Interviewer: The target is a DUF177 domain-containing protein from Herpetosiphonaceae, possibly just one domain of it: MSSELQFNVSQLLQEYVGATRQYTYENEQLDLGDGSRLRITEGDVKLTRTKNGVLVDAAMSGNVTLECVRCLSDFSQPVEFDFAEEYFATVHATTGAPLPEPEEPDVFKINGNHLLDLGDAAREYTLINLPIAPICRPDCRGLSFDGQNLNDNPEADNLDDQVIDERLAALKQLLKGA

The starting design is a 66-residue minibinder: QRRLAALFEKIDEIIFKILSRRKSRKGNGKKFAKLYAIYEKQRIQLQLLFELHPRHYRYYRRRNQQ

Folding the sequences together gives this model.
Amino acid sequence: MSSELQFNVSQLLQEYVGATRQYTYENEQLDLGDGSRLRITEGDVKLTRTKNGVLVDAAMSGNVTLECVRCLSDFSQPVEFDFAEEYFATVHATTGAPLPEPEEPDVFKINGNHLLDLGDAAREYTLINLPIAPICRPDCRGLSFDGQNLNDNPEADNLDDQVIDERLAALKQLLKGA
Amino acid sequence: QRRLAALFEKIDEIIFKILSRRKSRKGNGKKFAKLYAIYEKQRIQLQLLFELHPRHYRYYRRRNQQ
Repeated sequence: MSSELQFNVSQLLQEYVGATRQYTYENEQLDLGDGSRLRITEGDVKLTRTKNGVLVDAAMSGNVTLECVRCLSDFSQPVEFDFAEEYFATVHATTGAPLPEPEEPDVFKINGNHLLDLGDAAREYTLINLPIAPICRPDCRGLSFDGQNLNDNPEADNLDDQVIDERLAALKQLLKGA
Repeated sequence: QRRLAALFEKIDEIIFKILSRRKSRKGNGKKFAKLYAIYEKQRIQLQLLFELHPRHYRYYRRRNQQ
């Protein structure tokens, strides 16, 4: 959990609707919950006081180490995204009194210590902006039949193609006859 | 392939959560269009993987049978 994505908004919550705060980031990290990490290289966060809390406008660029689905090598996947999400206050900033919570599920909330945590939002928007089938490069050759990386060993492809094609053709004929 | 299916389900869940939070607010049409484009791009990536590189798919299947 990166502390740089947590903001104390108690002072902002006491200001007029429309008041803003602006933050920029370089070289921050965010756990994505599956053991991988987003390495944030550029981030911009704008917090705006709303009637019920704080609106977050964020833009982030970074990289995630992913496994190529063609050659199974690790590589650095660039990712960038922006989002706008409202965080709802749960405790009155001056009195400490509880506030009504939204009925909608999965809404973002500011905690009772007036901490706004971007972690979950940034996690969600990172994950949906990553490719499901990452490829290390557009011309990745993938693996040979025996598991060799064809980007490093292109000659392995010729032997495996001939054997595979013969067996695949026989299998295809059997399946058509069914 | 199990990793790809699990990741797709998680992404679909996240998209649903995002849409649920903003369904009744102004600007939701633009948000829906952006999320739909992300979803379609990823679905097309899966289709291309399995259609354009059958050699890679055959090896992946055999490796997972061990």

What does the site look like?

Designer: The target offers hydrophobic side chains on a helix (Y125, L127, I128) and on loops (V69, I132, A133, L143, F145), with acidic residues such as D82, D106 and E124 nearby. Every structure and binding effect described here is predicted by computation, not measured.

Interviewer: What does L4V do, in the binder's first helix?

Designer: Predicted affinity is essentially unchanged. Valine is a smaller hydrophobic residue, and neither the starting design nor this mutant docks convincingly, so the start remains the parent.

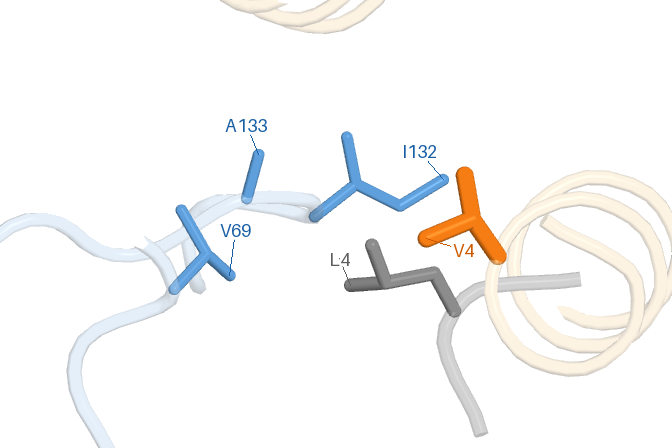
L4V near target V69, I132 and A133, with the old side chain gray, the new one orange and target residues blue. These views use one predicted model apiece and draw its polar contacts as dashes; the text goes by what most predictions agree on, which may be fewer bonds.

Interviewer: And L7T, on the same helix?

Designer: It scores about level with the parent. Threonine is shorter and more polar than leucine, but the binder's placement stays uncertain, and the substitution is dropped.

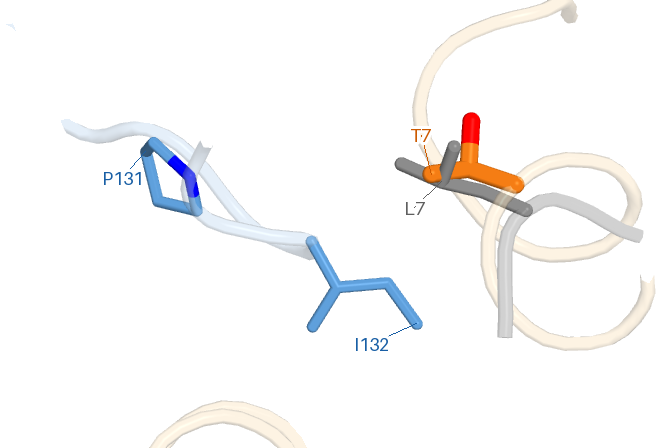
L7T beside target P131 and I132.

Interviewer: What about H56K, in the third helix?

Designer: Again the prediction hardly moves. Trading the ring for a flexible, positive side chain yields no reliable pose, so histidine stays.

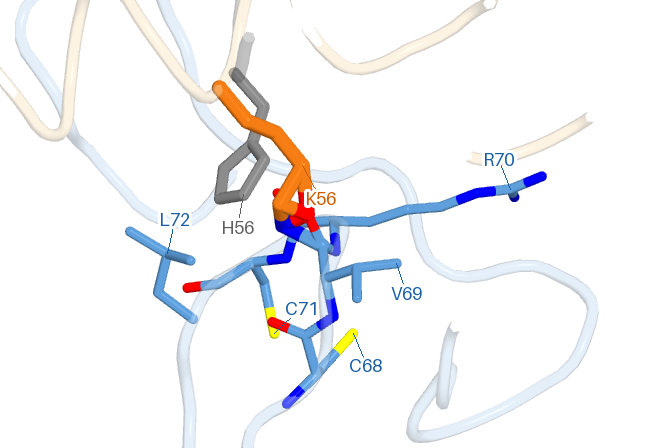
H56K near target V69, R70 and L72, with the parent laid onto the mutant's pose.

Interviewer: R62D reverses a charge further along that helix. What happens?

Designer: It is neither a better nor a poorer predicted binder. There is still no dependable interface to interpret, and the parent is kept.

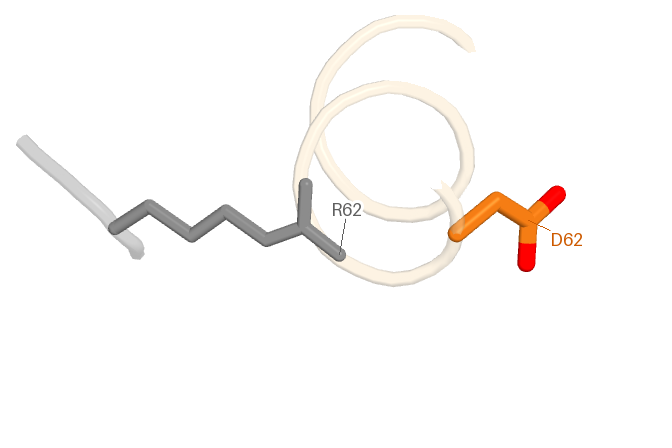
R62D, with the parent laid onto the mutant's pose and no target residue close enough to draw.

Interviewer: How does I14L fare, in the first helix?

Designer: Predicted affinity decreases, so isoleucine stays. Leucine only moves the branch in the side chain, and with neither version clearly docked, contacts cannot explain the drop.

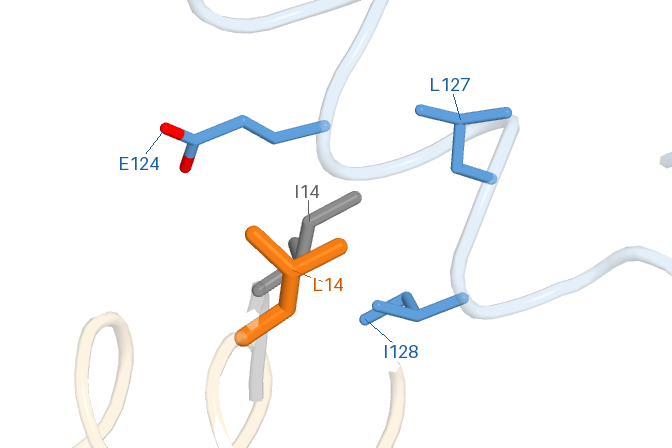
I14L beside target E124, L127 and I128.

Interviewer: And Q45E, in the second helix?

Designer: That is a better predicted binder, and it becomes the parent. The model now settles on a pose. The new glutamate adds a negative charge to a very basic binder, but it only grazes target I135, which hardly accounts for the gain.

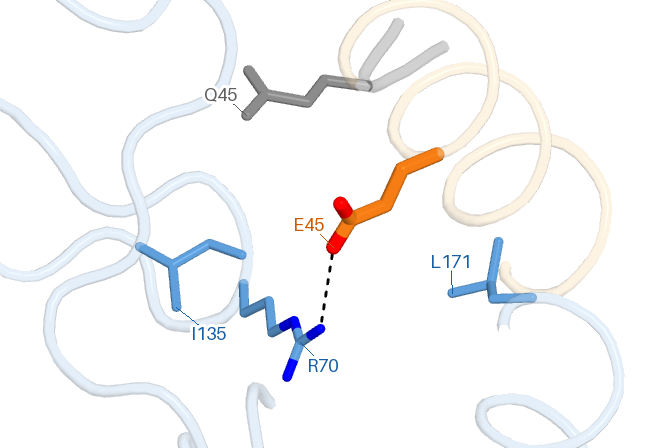
Q45E near target R70, I135 and L171, with the parent laid onto the mutant's pose.

Interviewer: What comes of I11Y, in the first helix?

Designer: It scores below the parent and is set aside. The isoleucine lightly touches target I128 and I132, whereas with tyrosine the pose becomes uncertain. The larger ring may be hard to accommodate in this parent.

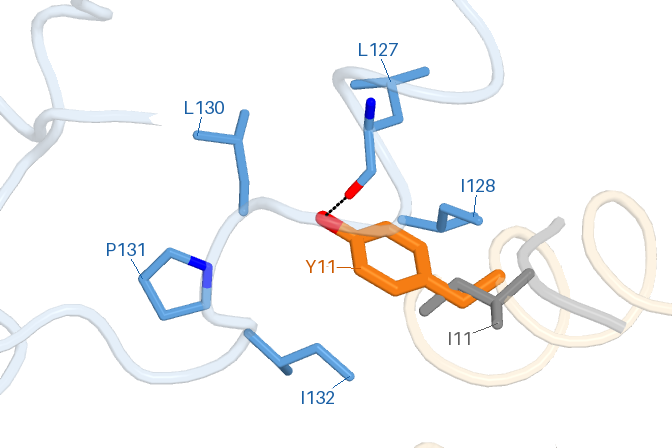
I11Y among target L127, I128, L130, P131 and I132.

Interviewer: What about L49R, in the second helix?

Designer: Predicted affinity falls, and leucine is kept. It lies against target V69 and R70, while the arginine mutant has no clear placement. A positive charge plausibly suits neither the hydrophobic valine nor the target's own arginine.

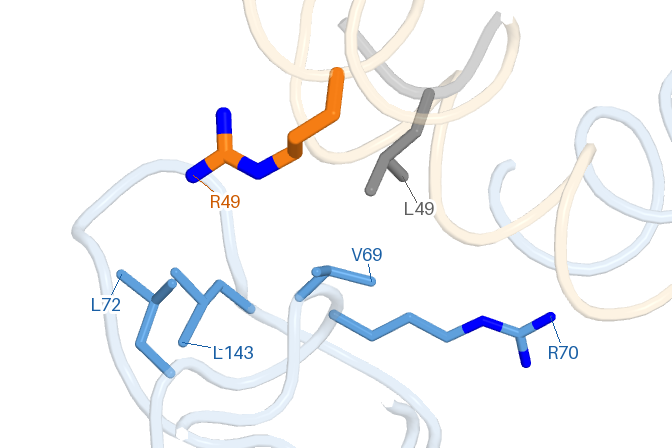
L49R near target V69, R70, L72 and L143, with the mutant laid onto the parent's pose.

Interviewer: How does I11Y+K17R+L49Y compare?

Designer: Predicted affinity increases, making this the new parent. Y11 nestles against target L127, I128 and I132, and hydrogen-bonds to the L127 backbone. R17, in the first helix, keeps the lysine's contact with target D106 and adds a salt bridge to E124. Y49 rests on target R70, giving up the leucine's contact with V69. Elsewhere, binder L4 meets target I132, and binder Y59 hydrogen-bonds to the target's F145 backbone.

No single substitution can take the credit. Since I11Y alone lowers predicted affinity, its value seems to depend on its companions.

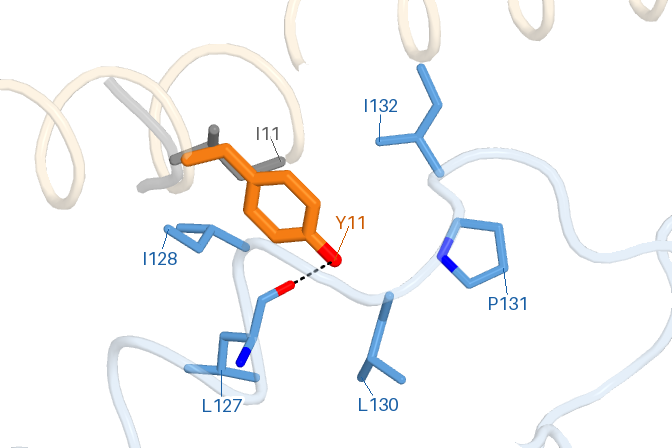
I11Y from the combined mutant, with target L127, I128, L130, P131 and I132.

Interviewer: And K31P+H56F+Y59F?

Designer: It is a far poorer predicted binder, so the parent stands. In the parent, K31 in the second helix brushes target D82. H56 hydrogen-bonds to the backbone of target V69 and R70 and leans on R70 and L143. Y59 lies along the target's L143 to G147 stretch, with its bond to F145.

The mutant has no trustworthy pose. Phenylalanine side chains cannot make those hydrogen bonds, and proline tends to disrupt helices, but the effects cannot be separated.

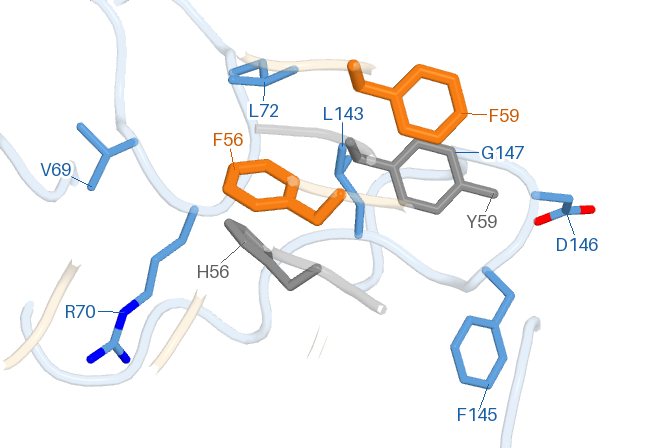
H56F and Y59F with target V69, R70, L72, L143, F145, D146 and G147.

Interviewer: What does F16H do, in the first helix?

Designer: It scores above the parent and is carried forward. Neither residue touches the target consistently. Binder F8 even loses its packing on target I132, and binder H56 and R63 lose backbone hydrogen bonds to target V69 and L72. A more polar residue may suit a position outside the interface, but the contacts do not explain the result.

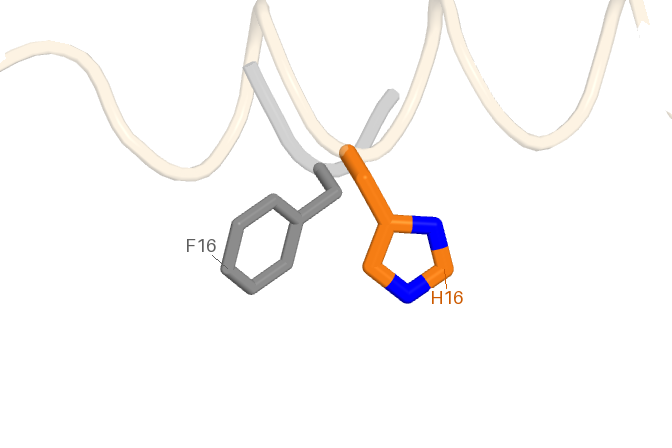
F16H, with no target residue close enough to draw.

Interviewer: And L46F, in the second helix?

Designer: Predicted affinity rises, and this mutant takes over as parent. Both side chains sit against target V69 and A133, so the broader ring probably covers that hydrophobic patch more fully. Binder Y49 also gains a hydrogen bond to the backbone of target R141.

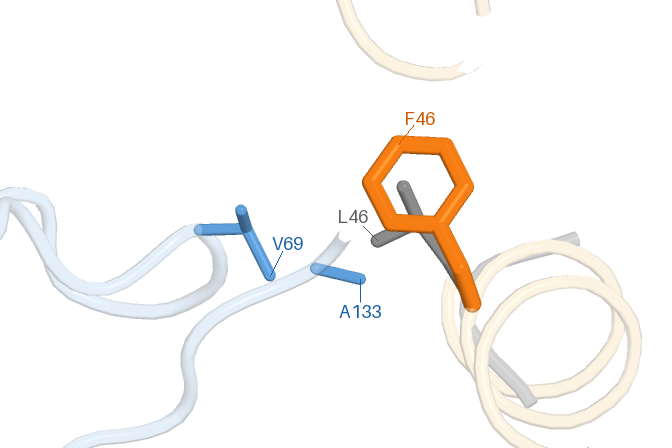
L46F beside target V69 and A133.

Interviewer: What about I15M, in the first helix?

Designer: It scores far below the parent and is discarded. Methionine still contacts target I128, and binder H56 picks up target S144. However, binder L4 comes off target I132, Y11 comes off target L130, and K31 loses a hydrogen bond to the target's D82 backbone. Compact isoleucine may seat the helix in a way that long, flexible methionine does not.

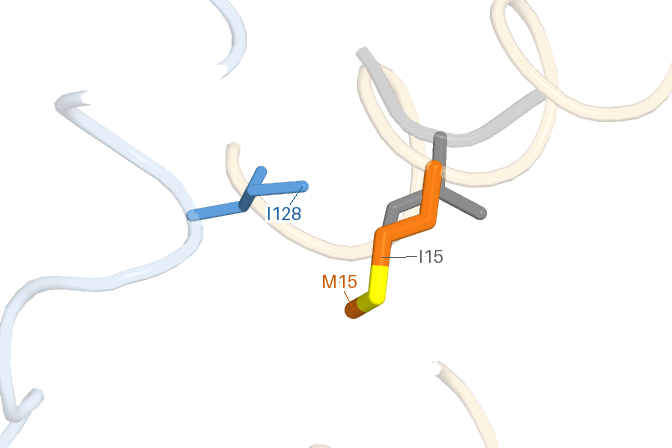
I15M beside target I128.

Interviewer: How does Q42K do, in the second helix?

Designer: Predicted affinity drops sharply, so glutamine stays. It fits against target P131 and I132 and hydrogen-bonds to the I132 backbone. With lysine, no convincing pose remains. A neutral amide can pair with the backbone in these hydrophobic surroundings, where a charge is probably costly to bury.

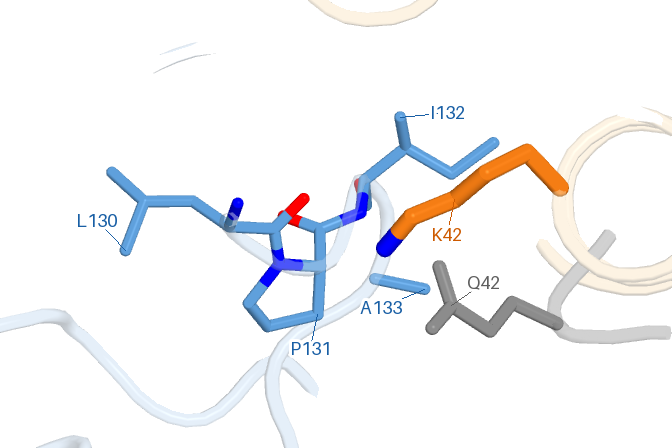
Q42K near target L130, P131, I132 and A133, with the mutant laid onto the parent's pose.

Interviewer: What happens with R22L+K31A+R61L?

Designer: This is a much poorer predicted binder and is not kept. Binder R22, in a loop, hydrogen-bonds to the backbone of target A84, and K31 makes a salt bridge and a backbone hydrogen bond with target D82. Their nonpolar replacements hold neither partner. Position 61, in the third helix, has no lasting contact either way.

The pose shifts. Binder K34 takes over the D82 salt bridge, and F8 and I18 reach target I132 and I128. Meanwhile, binder Y11 stops packing on target L127 and L130, and L35 leaves target I128. Losing the polar anchors is a plausible cause, though no substitution is isolated.

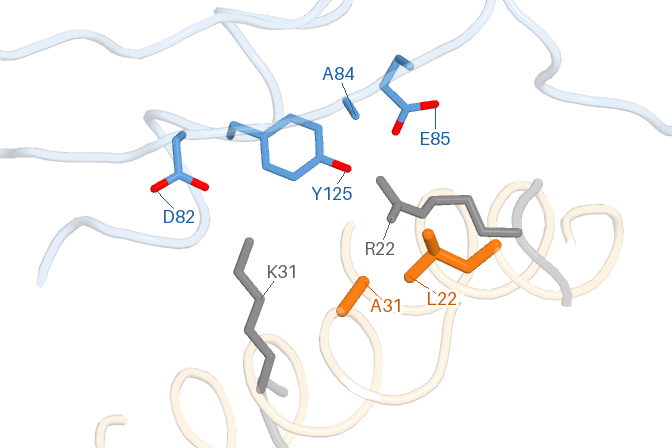
R22L and K31A with target D82, A84, E85 and Y125.

Interviewer: And F8Y+K30E+Q42K?

Designer: Predicted affinity decreases steeply, and the parent stays. In the parent, F8 in the first helix just touches target I132, K30 in the second has no steady partner, and Q42 bonds to the target's I132 backbone. The mutant has no reliable pose. Q42K alone causes a large drop, so this says little about the other two.

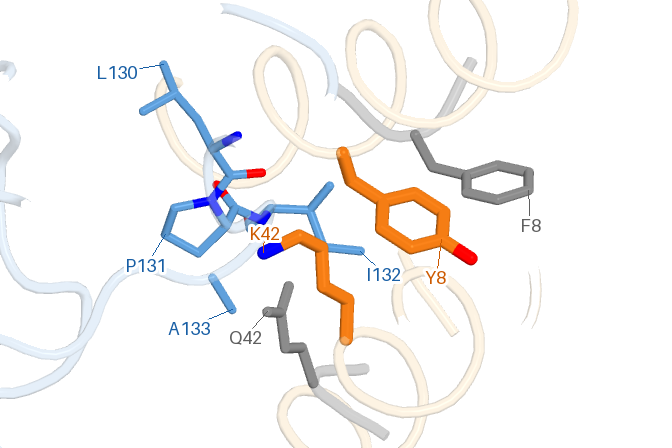
Q42K and F8Y near target L130, P131, I132 and A133, with the mutant laid onto the parent's pose.

Interviewer: Which design is best overall?

Designer: The one carrying I11Y+F16H+K17R+Q45E+L46F+L49Y. It is a far better predicted binder than the start, with a confidently modelled interface.

Its sequence is: QRRLAALFEKYDEIIHRILSRRKSRKGNGKKFAKLYAIYEKQRIEFQLYFELHPRHYRYYRRRNQQ

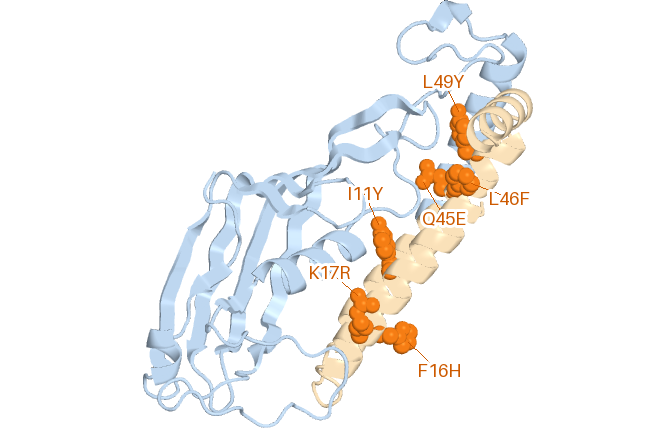
The whole final complex, with the target pale blue, the binder pale orange and side chains that differ from the start as orange spheres.

Interviewer: So what does this target want from a binder?

Designer: The predictions favor hydrophobic cover for target L127, I128 and I132, supplied by binder L4, L7, I14, I15, L35 and the tyrosines Y11 and Y39, which also bond to the target's backbone. Y11 is favored only together with R17 and Y49. Position 42 suits a neutral glutamine against the target's I132 backbone, and position 46 an aromatic ring over target V69 and A133.

Around that core, the model pairs the binder's basic residues with the target's acids: R3 with E67, R17 with E124, R21 with E85 and E124, K31 with D82, and R55 with D161. Binder R22 holds the target's A84 backbone, Y49 rests on target R70, and H56 meets target L143. E45 and H16 are favored for reasons that remain unclear.

The predictions argue against lysine at 42, methionine at 15 and, on earlier parents, arginine at 49 and leucine at 14. They also disfavor the combinations that strip polar groups from positions 22, 31 and 61, or from 56 and 59 alongside a proline at 31.